User: My starting design is a 63-residue minibinder against a DUF5082 family protein from Bacillus.

Target: MIWEKTVLYGLQGTLLIKKQQLEQLKNCQTELEADKKEFDDSKDSIKKPELSPTTWQGSLADSFKNVRSDMKTAYNDICGKQLNEVFKQLKEKISSLNDDIDSLGKDISSLKTKIEKLEKEEREARR

Binder: MEEKLEEKAEELEDAYEDIVEIVEEGKEKDDDDDDLDDMLEDLKEIVRFAERIVRKVAEMFSI

Predicted structure:
């Protein structure tokens, strides 16, 4: 019975840690979704303004256009490919934690029932 | 993926710094372009946004 109670305390501690991790990940998900929305609202800023061709000419205007194009490419890669992969991994981690929490809950319930049975058997044997 | 995201955020910041230099050089010829100043501020916020995302992804990996 000491072994079963020791295992129970370990499982309960692990469950609390998993629940804390789940809450932290859900908060990260919510914040990242808000950041993506703010980003999507700002995506046109890279395209504006166009340089006046009568004011800006030559290599300076060419450099500006090239650097803005590079910035747009990096920006779009972050917003699309990189963020999509982050959200995918975040969803997978949350699902894994939910499965762990469910499994621990079942193991804890089964072990509590075993402990209750063992305690009842000890009481009856002392009668 | 965290490394790739960080590389792209650095590319974005470097590009922003380059654009700032180009605009300041152009302003020596014509300093009356409020639209370019507004653009620089918007691009600065985009760089700050990318840095926030890098930090949040790093937080996610620590959990």
């Amino acid at each position: 019975m000491i072994w079963e109670k020791t295992v129970l305390y370990g499982l309960q501690g692990t469950l609390l840690i998993k629940k804390q991790q789940l809450e932290q990940l859900k908060n990260c998900q919510t914040e990242l979704e808000a950041d993506k929305k703010e980003f999507d609202d700002s995506k046109d800023s890279i395209k504006k303004p166009e340089l006046s061709p009568t004011t800006w000419q030559g290599s300076l205007a060419d450099s500006f256009k090239n650097v803005r194009s590079d910035m747009k490419t990096a920006y779009n890669d972050i917003c699309g490919k990189q963020l999509n992969e982050v959200f995918k991994q975040l969803k997978e981690k949350i699902s894994s934690l939910n499965d762990d929490i469910d499994s621990l809950g079942k193991d804890i319930s089964s072990l509590k029932t075993k402990i209750e049975k063992l305690e009842k058997e000890e009481r009856e044997a002392r009668r | 993926m965290e490394e790739k995201l960080e590389e792209k955020a650095e590319e974005l910041e470097d590009a922003y710094e380059d654009i700032v230099e180009i605009v300041e050089e152009g302003k020596e010829k014509d300093d009356d372009d409020d639209d370019l100043d507004d653009m620089l501020e918007d691009l600065k916020e985009i760089v700050r946004f990318a840095e926030r995302i890098v930090r949040k992804v790093a937080e996610m990996f620590s959990i």

How does it sit?

Expert: Its two helices lie along the target's helices. Binder L12, I19, I22, L43 and I46 cover a largely hydrophobic strip that includes target F64, V67, M71 and Y75, while binder R52 and K56 form salt bridges with an acidic patch. The structures are modeled, so every effect on binding is a prediction.

User: With the start as the reference, what does M1F/L36Q do? M1 touches target E85 and V86, and L36 rests on target W56.

Expert: The calculation disfavors it. F1 trades target V86 for Q89, and Q36 hardly reaches W56. A polar amide may cover that ring poorly, though either edit could be responsible.

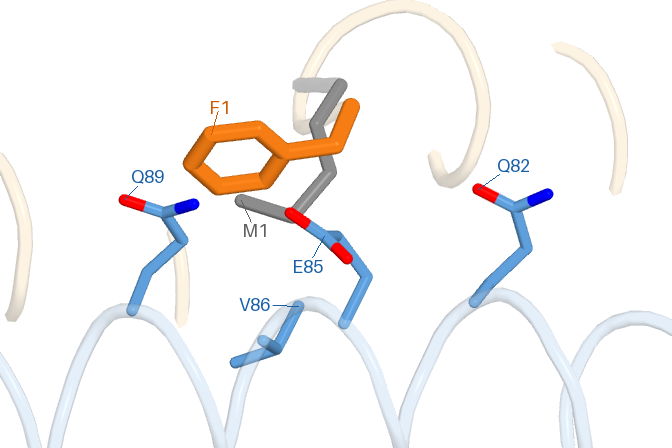
M1F near target E85, V86 and Q89, with the old side chain gray, the new one orange and target residues blue. In every panel, a dashed line is a polar contact in that particular model; the discussion ignores those that don't recur across predictions.

User: What about M1I/V57I? Both old residues touch target V86.

Expert: This step scores below the reference. Both isoleucines keep V86 and I1 adds target Q82, but binder I53 loses target L32. Extra bulk at 57 may disturb neighboring packing.

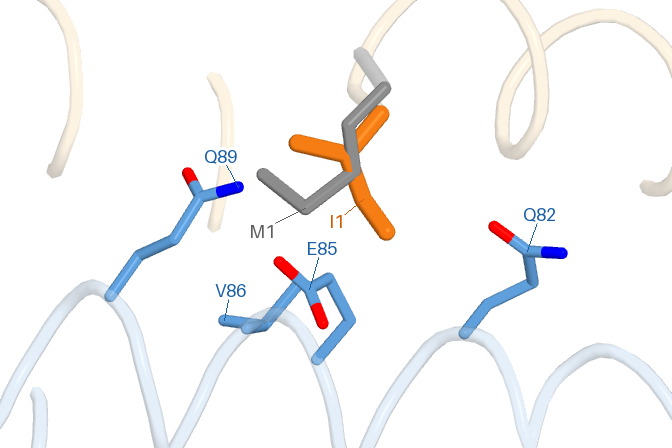
M1I beside target Q82, E85 and V86.

User: And I22L/D42S? I22 meets target L60, S63 and F64, and D42 meets target S45.

Expert: The prediction is about level. L22 keeps the same partners, as suits a similar hydrophobe, while S42 only grazes S45.

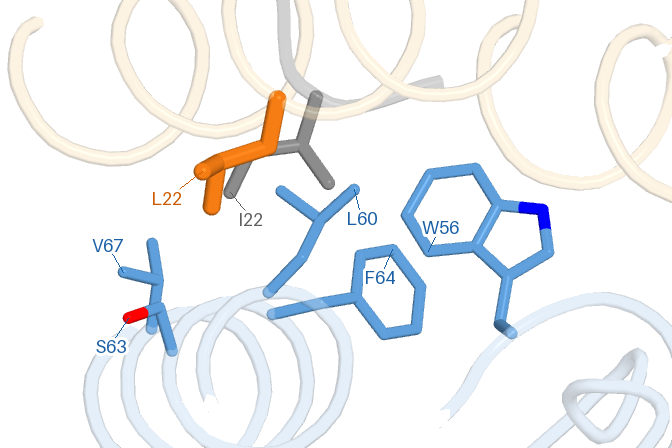
I22L among target L60, S63 and F64.

User: M1D/L43A replaces M1, on target E85 and V86, and L43, on target I46 and M71. What follows?

Expert: The calculation is indifferent. D1 barely reaches the target and A43 keeps only M71, suggesting that neither position needs a large hydrophobe.

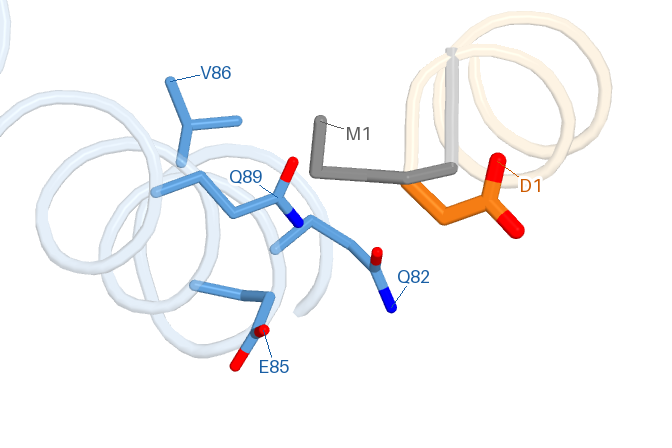
M1D near target Q82, E85 and Q89.

User: How about K8H/A15L? K8 lies against target D77 and I78, and A15 against target M71.

Expert: It scores alongside the reference. H8 hydrogen-bonds to D77 and L15 adds target V67 and D70, but binder K4 and L12 lose contacts, perhaps offsetting the gains.

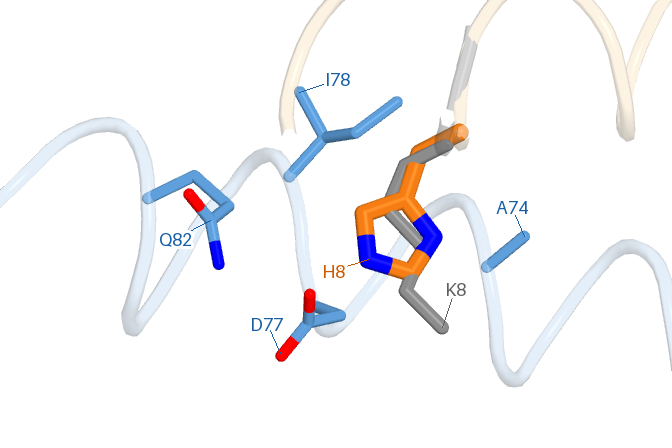
K8H beside target D77, I78 and Q82.

User: What of M1V/I53M? M1 sits on target E85 and V86, and I53 on target L32 and L83.

Expert: This is predicted to stabilize the complex and becomes the reference. V1 adds target Q89, while M53 adds target D35, K36 and F39. Flexible methionine plausibly fills that groove better, though its share isn't isolated. Binder K8 also gains a salt bridge to target D77.

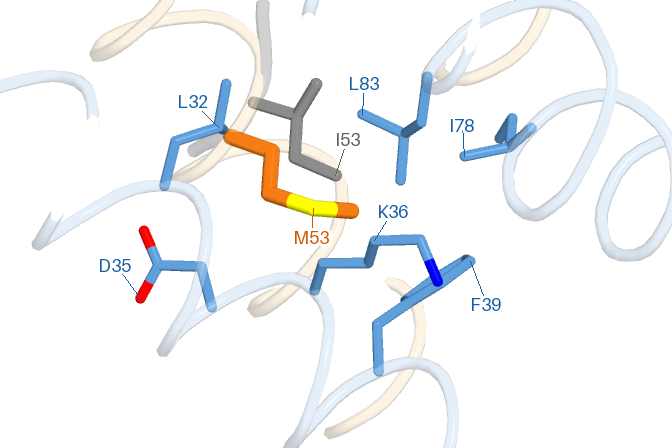
I53M among target L32, D35, K36, F39 and L83.

User: Then K8E/E25A? K8 has that bridge, and E25 touches target L60.

Expert: The computed result hardly moves. A25 still touches L60, and E8 keeps its packing despite facing D77 with like charge. The bridge seems dispensable.

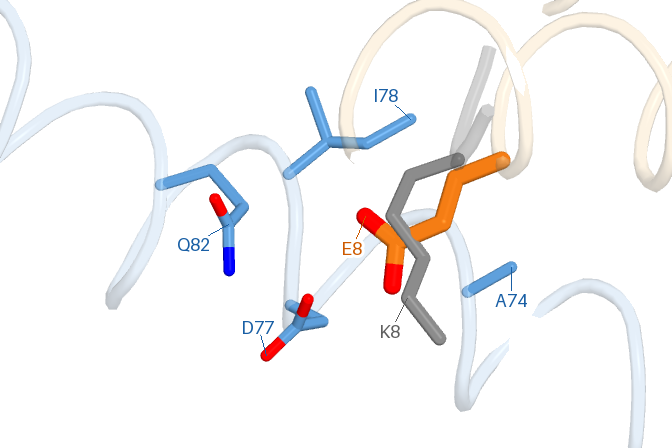
K8E next to target D77 and I78.

User: What happens with E59M/M60L? E59 contacts target C28, and M60 contacts target L25 and L90.

Expert: The pair is computed to be unfavorable. M59 only brushes C28, and L60 swaps L25 for C28. Branched leucine may lack methionine's reach here.

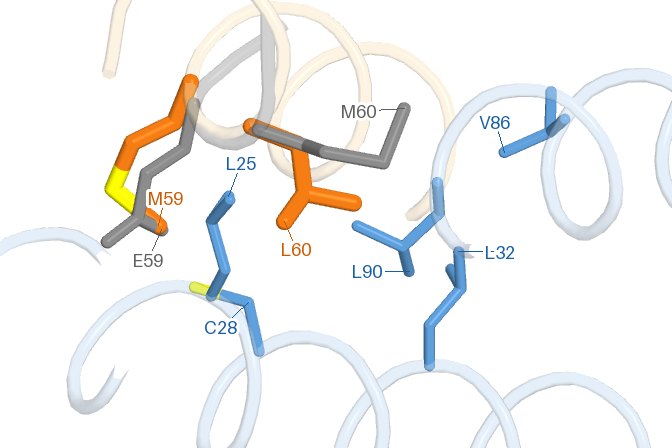
M60L and E59M near target L25, C28 and L90.

User: And R52N/I63V? R52 bridges to target D35 and E38, and I63 lies on target Q21, Q24 and L25.

Expert: Neither design is favored over the other. V63 keeps all those partners, while N52 has no lasting contact, so the arginine's bridges appear nonessential.

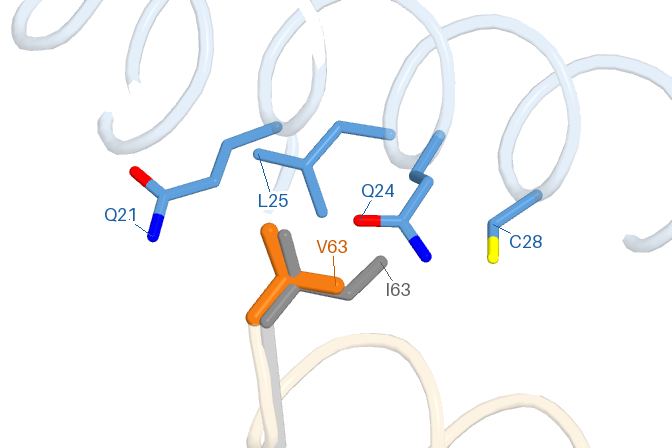
I63V against target Q21, Q24 and L25.

User: What does L5Y/I63F do? L5 touches target I78, and I63 has the partners just named.

Expert: It is strongly disfavored by the calculation. Y5 adds target Q82 and L83, and F63 keeps its partners, but binder L12 and A50 lose target F39. Bulky rings at the ends may shift the central packing.

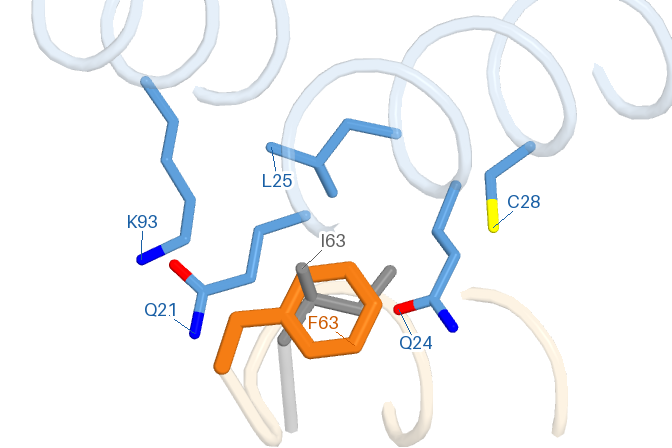
I63F against target Q21, Q24 and L25.

User: How does D35N/K56M fare? Binder D35 skims target P49, and K56 now bridges to target E31.

Expert: It scores about even. N35 settles on P49, and M56 lies against target C28, E31 and L32. Nonpolar contact may compensate for the lost bridge.

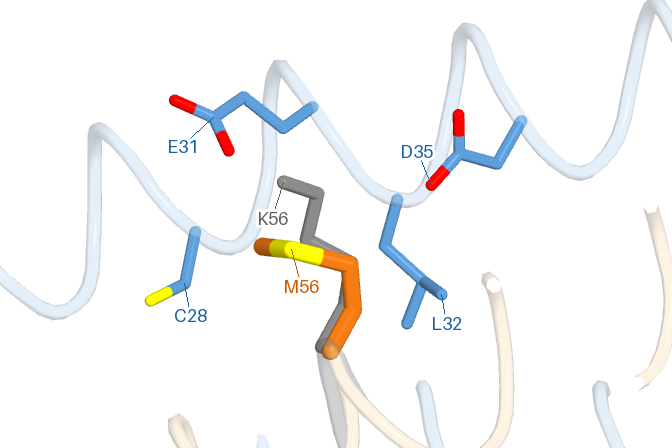
K56M beside target C28, E31 and L32.

User: And I19V/E59W? I19 covers target F64, V67 and R68, and E59 touches target C28.

Expert: Predicted stability stays much the same. Shorter V19 keeps only V67, while W59 adds target Q24, so a loss and a gain may cancel.

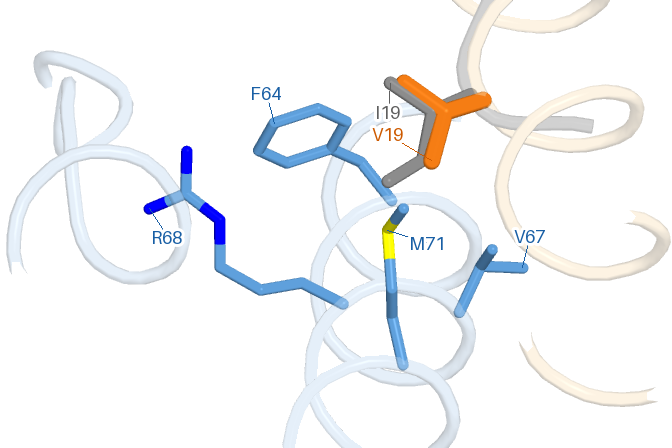
I19V near target F64, V67 and R68.

User: What about E25R/R52Q? E25 leans on target L60, and R52 pairs with target D35 and E38.

Expert: The calculation shows no real preference. R25 keeps L60, and Q52 hydrogen-bonds to D35. Neither position seems to demand its original charge.

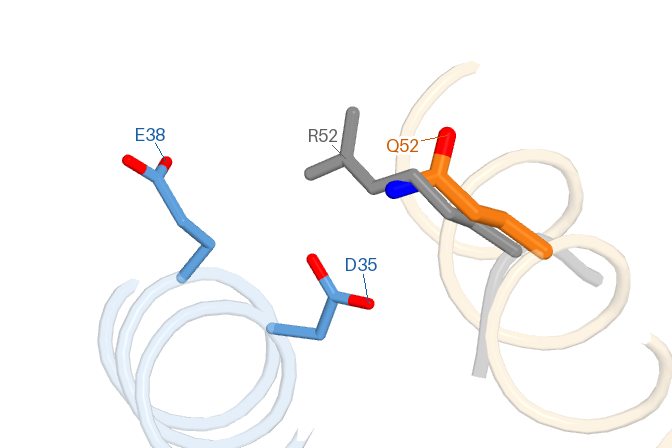
R52Q facing target D35 and E38.

User: And D42N/R52K, with D42 on target S45 and R52 on those same acids?

Expert: That is predicted to destabilize the complex. N42 keeps S45, and K52 bridges only to D35. Since neutral residues are tolerated at 52, losing E38 is an unconvincing cause. Binder L12 and I46 both leave target F39, which may matter more.

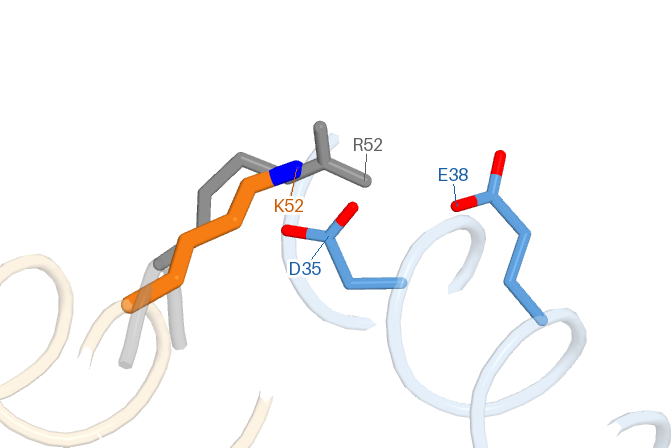
R52K facing target D35 and E38.

User: What of I19M/K56R? I19 meets target F64, V67 and R68, and K56 pairs with target E31.

Expert: The calculation favors this step, making it the reference. M19 keeps the same partners, and binder L36 gains F64. R56 bridges to both target E31 and D35 and lies against L32. Arginine's broad charged group probably suits the paired acids, though M19 may contribute.

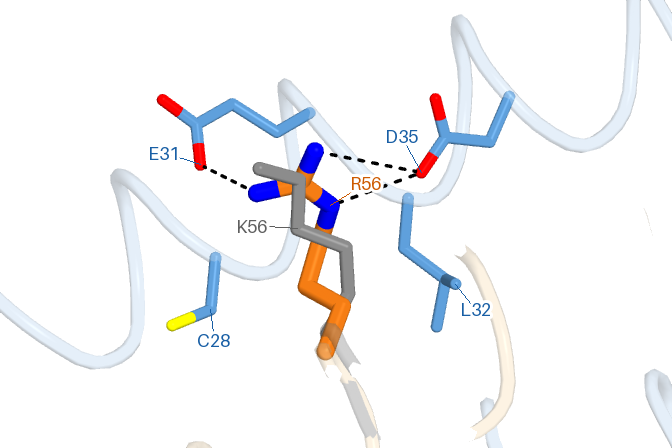
K56R beside target E31, L32 and D35.

User: How about V1T/G26K? V1 touches target E85, V86 and Q89, and G26 barely reaches target W56 and L60.

Expert: It ties roughly with the reference in the calculation. T1 keeps only Q89, while K26 lays its longer chain on W56, possibly balancing that loss.

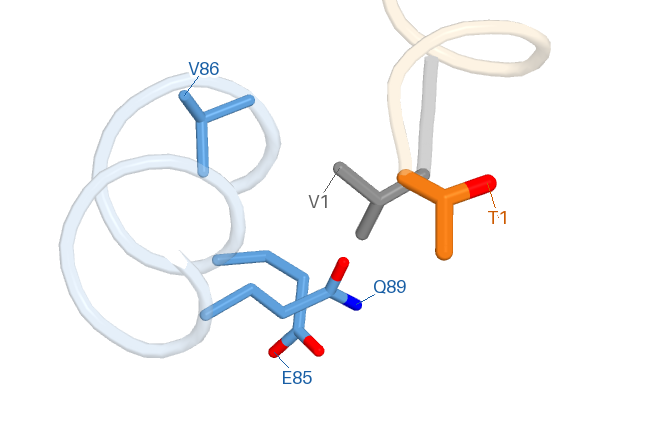
V1T near target E85, V86 and Q89.

User: And F49I/V57T? F49 lies on target E38 and F39, and V57 on target L32 and V86.

Expert: This scores above the reference and replaces it. I49 keeps both partners, T57 keeps only V86, and binder E45 comes near the like-charged target E38. These contacts don't explain the gain.

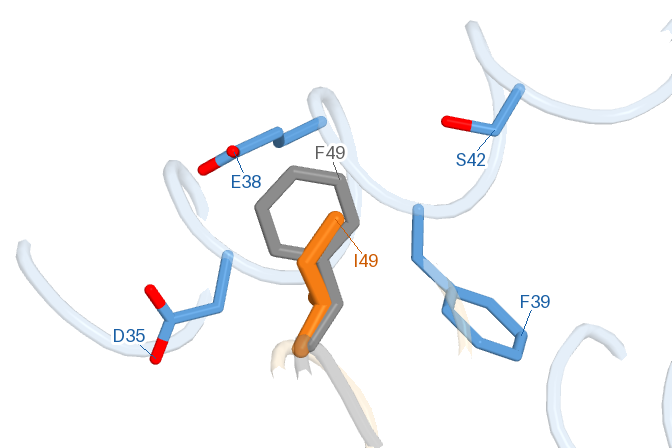
F49I beside target E38 and F39.

User: What does K29I/I46L do? K29 has no persistent contact, and binder I46 touches target F39, S42, I46 and Y75.

Expert: Little change is predicted. I29 just grazes target T55 and L60. L46 retains F39 and Y75, suggesting that covering those rings is enough.

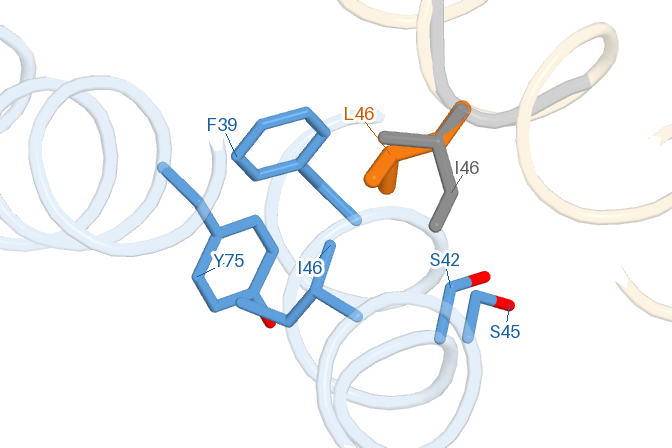
I46L near target F39, S42, I46 and Y75.

User: And L5S/I22Y? L5 contacts target I78 and L83, and I22 contacts target W56, L60, S63, F64 and V67.

Expert: It scores far below the reference. S5 gives up both hydrophobic partners, Y22 loses W56, and binder L36 loses F64. Serine may be too small and polar, or tyrosine too bulky.

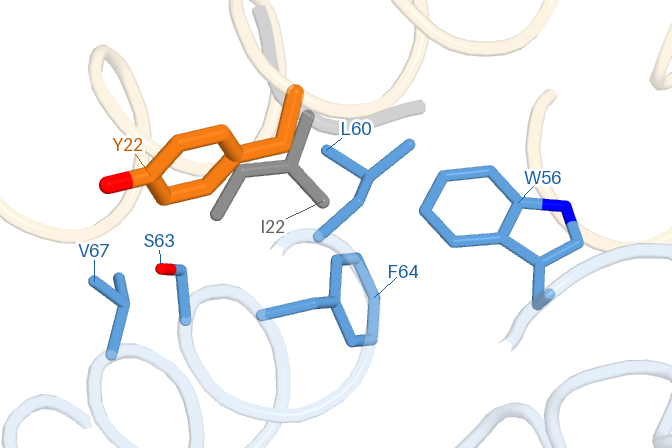
I22Y among target W56, L60, S63, F64 and V67.

User: Which design comes out best, and what does this target want?

Expert: The best carries M1V/I19M/F49I/I53M/K56R/V57T and scores far above the start, with a confidently predicted interface.

Its sequence: VEEKLEEKAEELEDAYEDMVEIVEEGKEKDDDDDDLDDMLEDLKEIVRIAERMVRRTAEMFSI

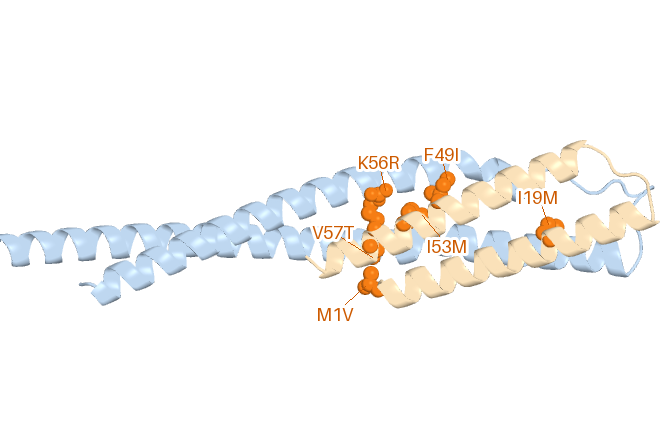
The final complex, with the target pale blue, the binder pale orange and changed side chains as orange spheres.

The predictions favor aliphatic side chains and methionine along the hydrophobic strip: binder L5 on target I78 and L83, L12 and I46 around target F39, and M19, I22 and L36 around target F64. They also favor binder M53 between target L32 and F39, I49 beside it, R56 facing target E31 and D35, and modest residues at 1 and 57 by target V86. Charge matters less at binder 8, 25 and 52.

Because edits come in pairs, individual blame is uncertain. Still, the predictions argue against rings at binder 5, 22 and 63, serine at 5, glutamine at 36, isoleucine at 57 and leucine at 60, and against changes that pull binder L12 away from target F39.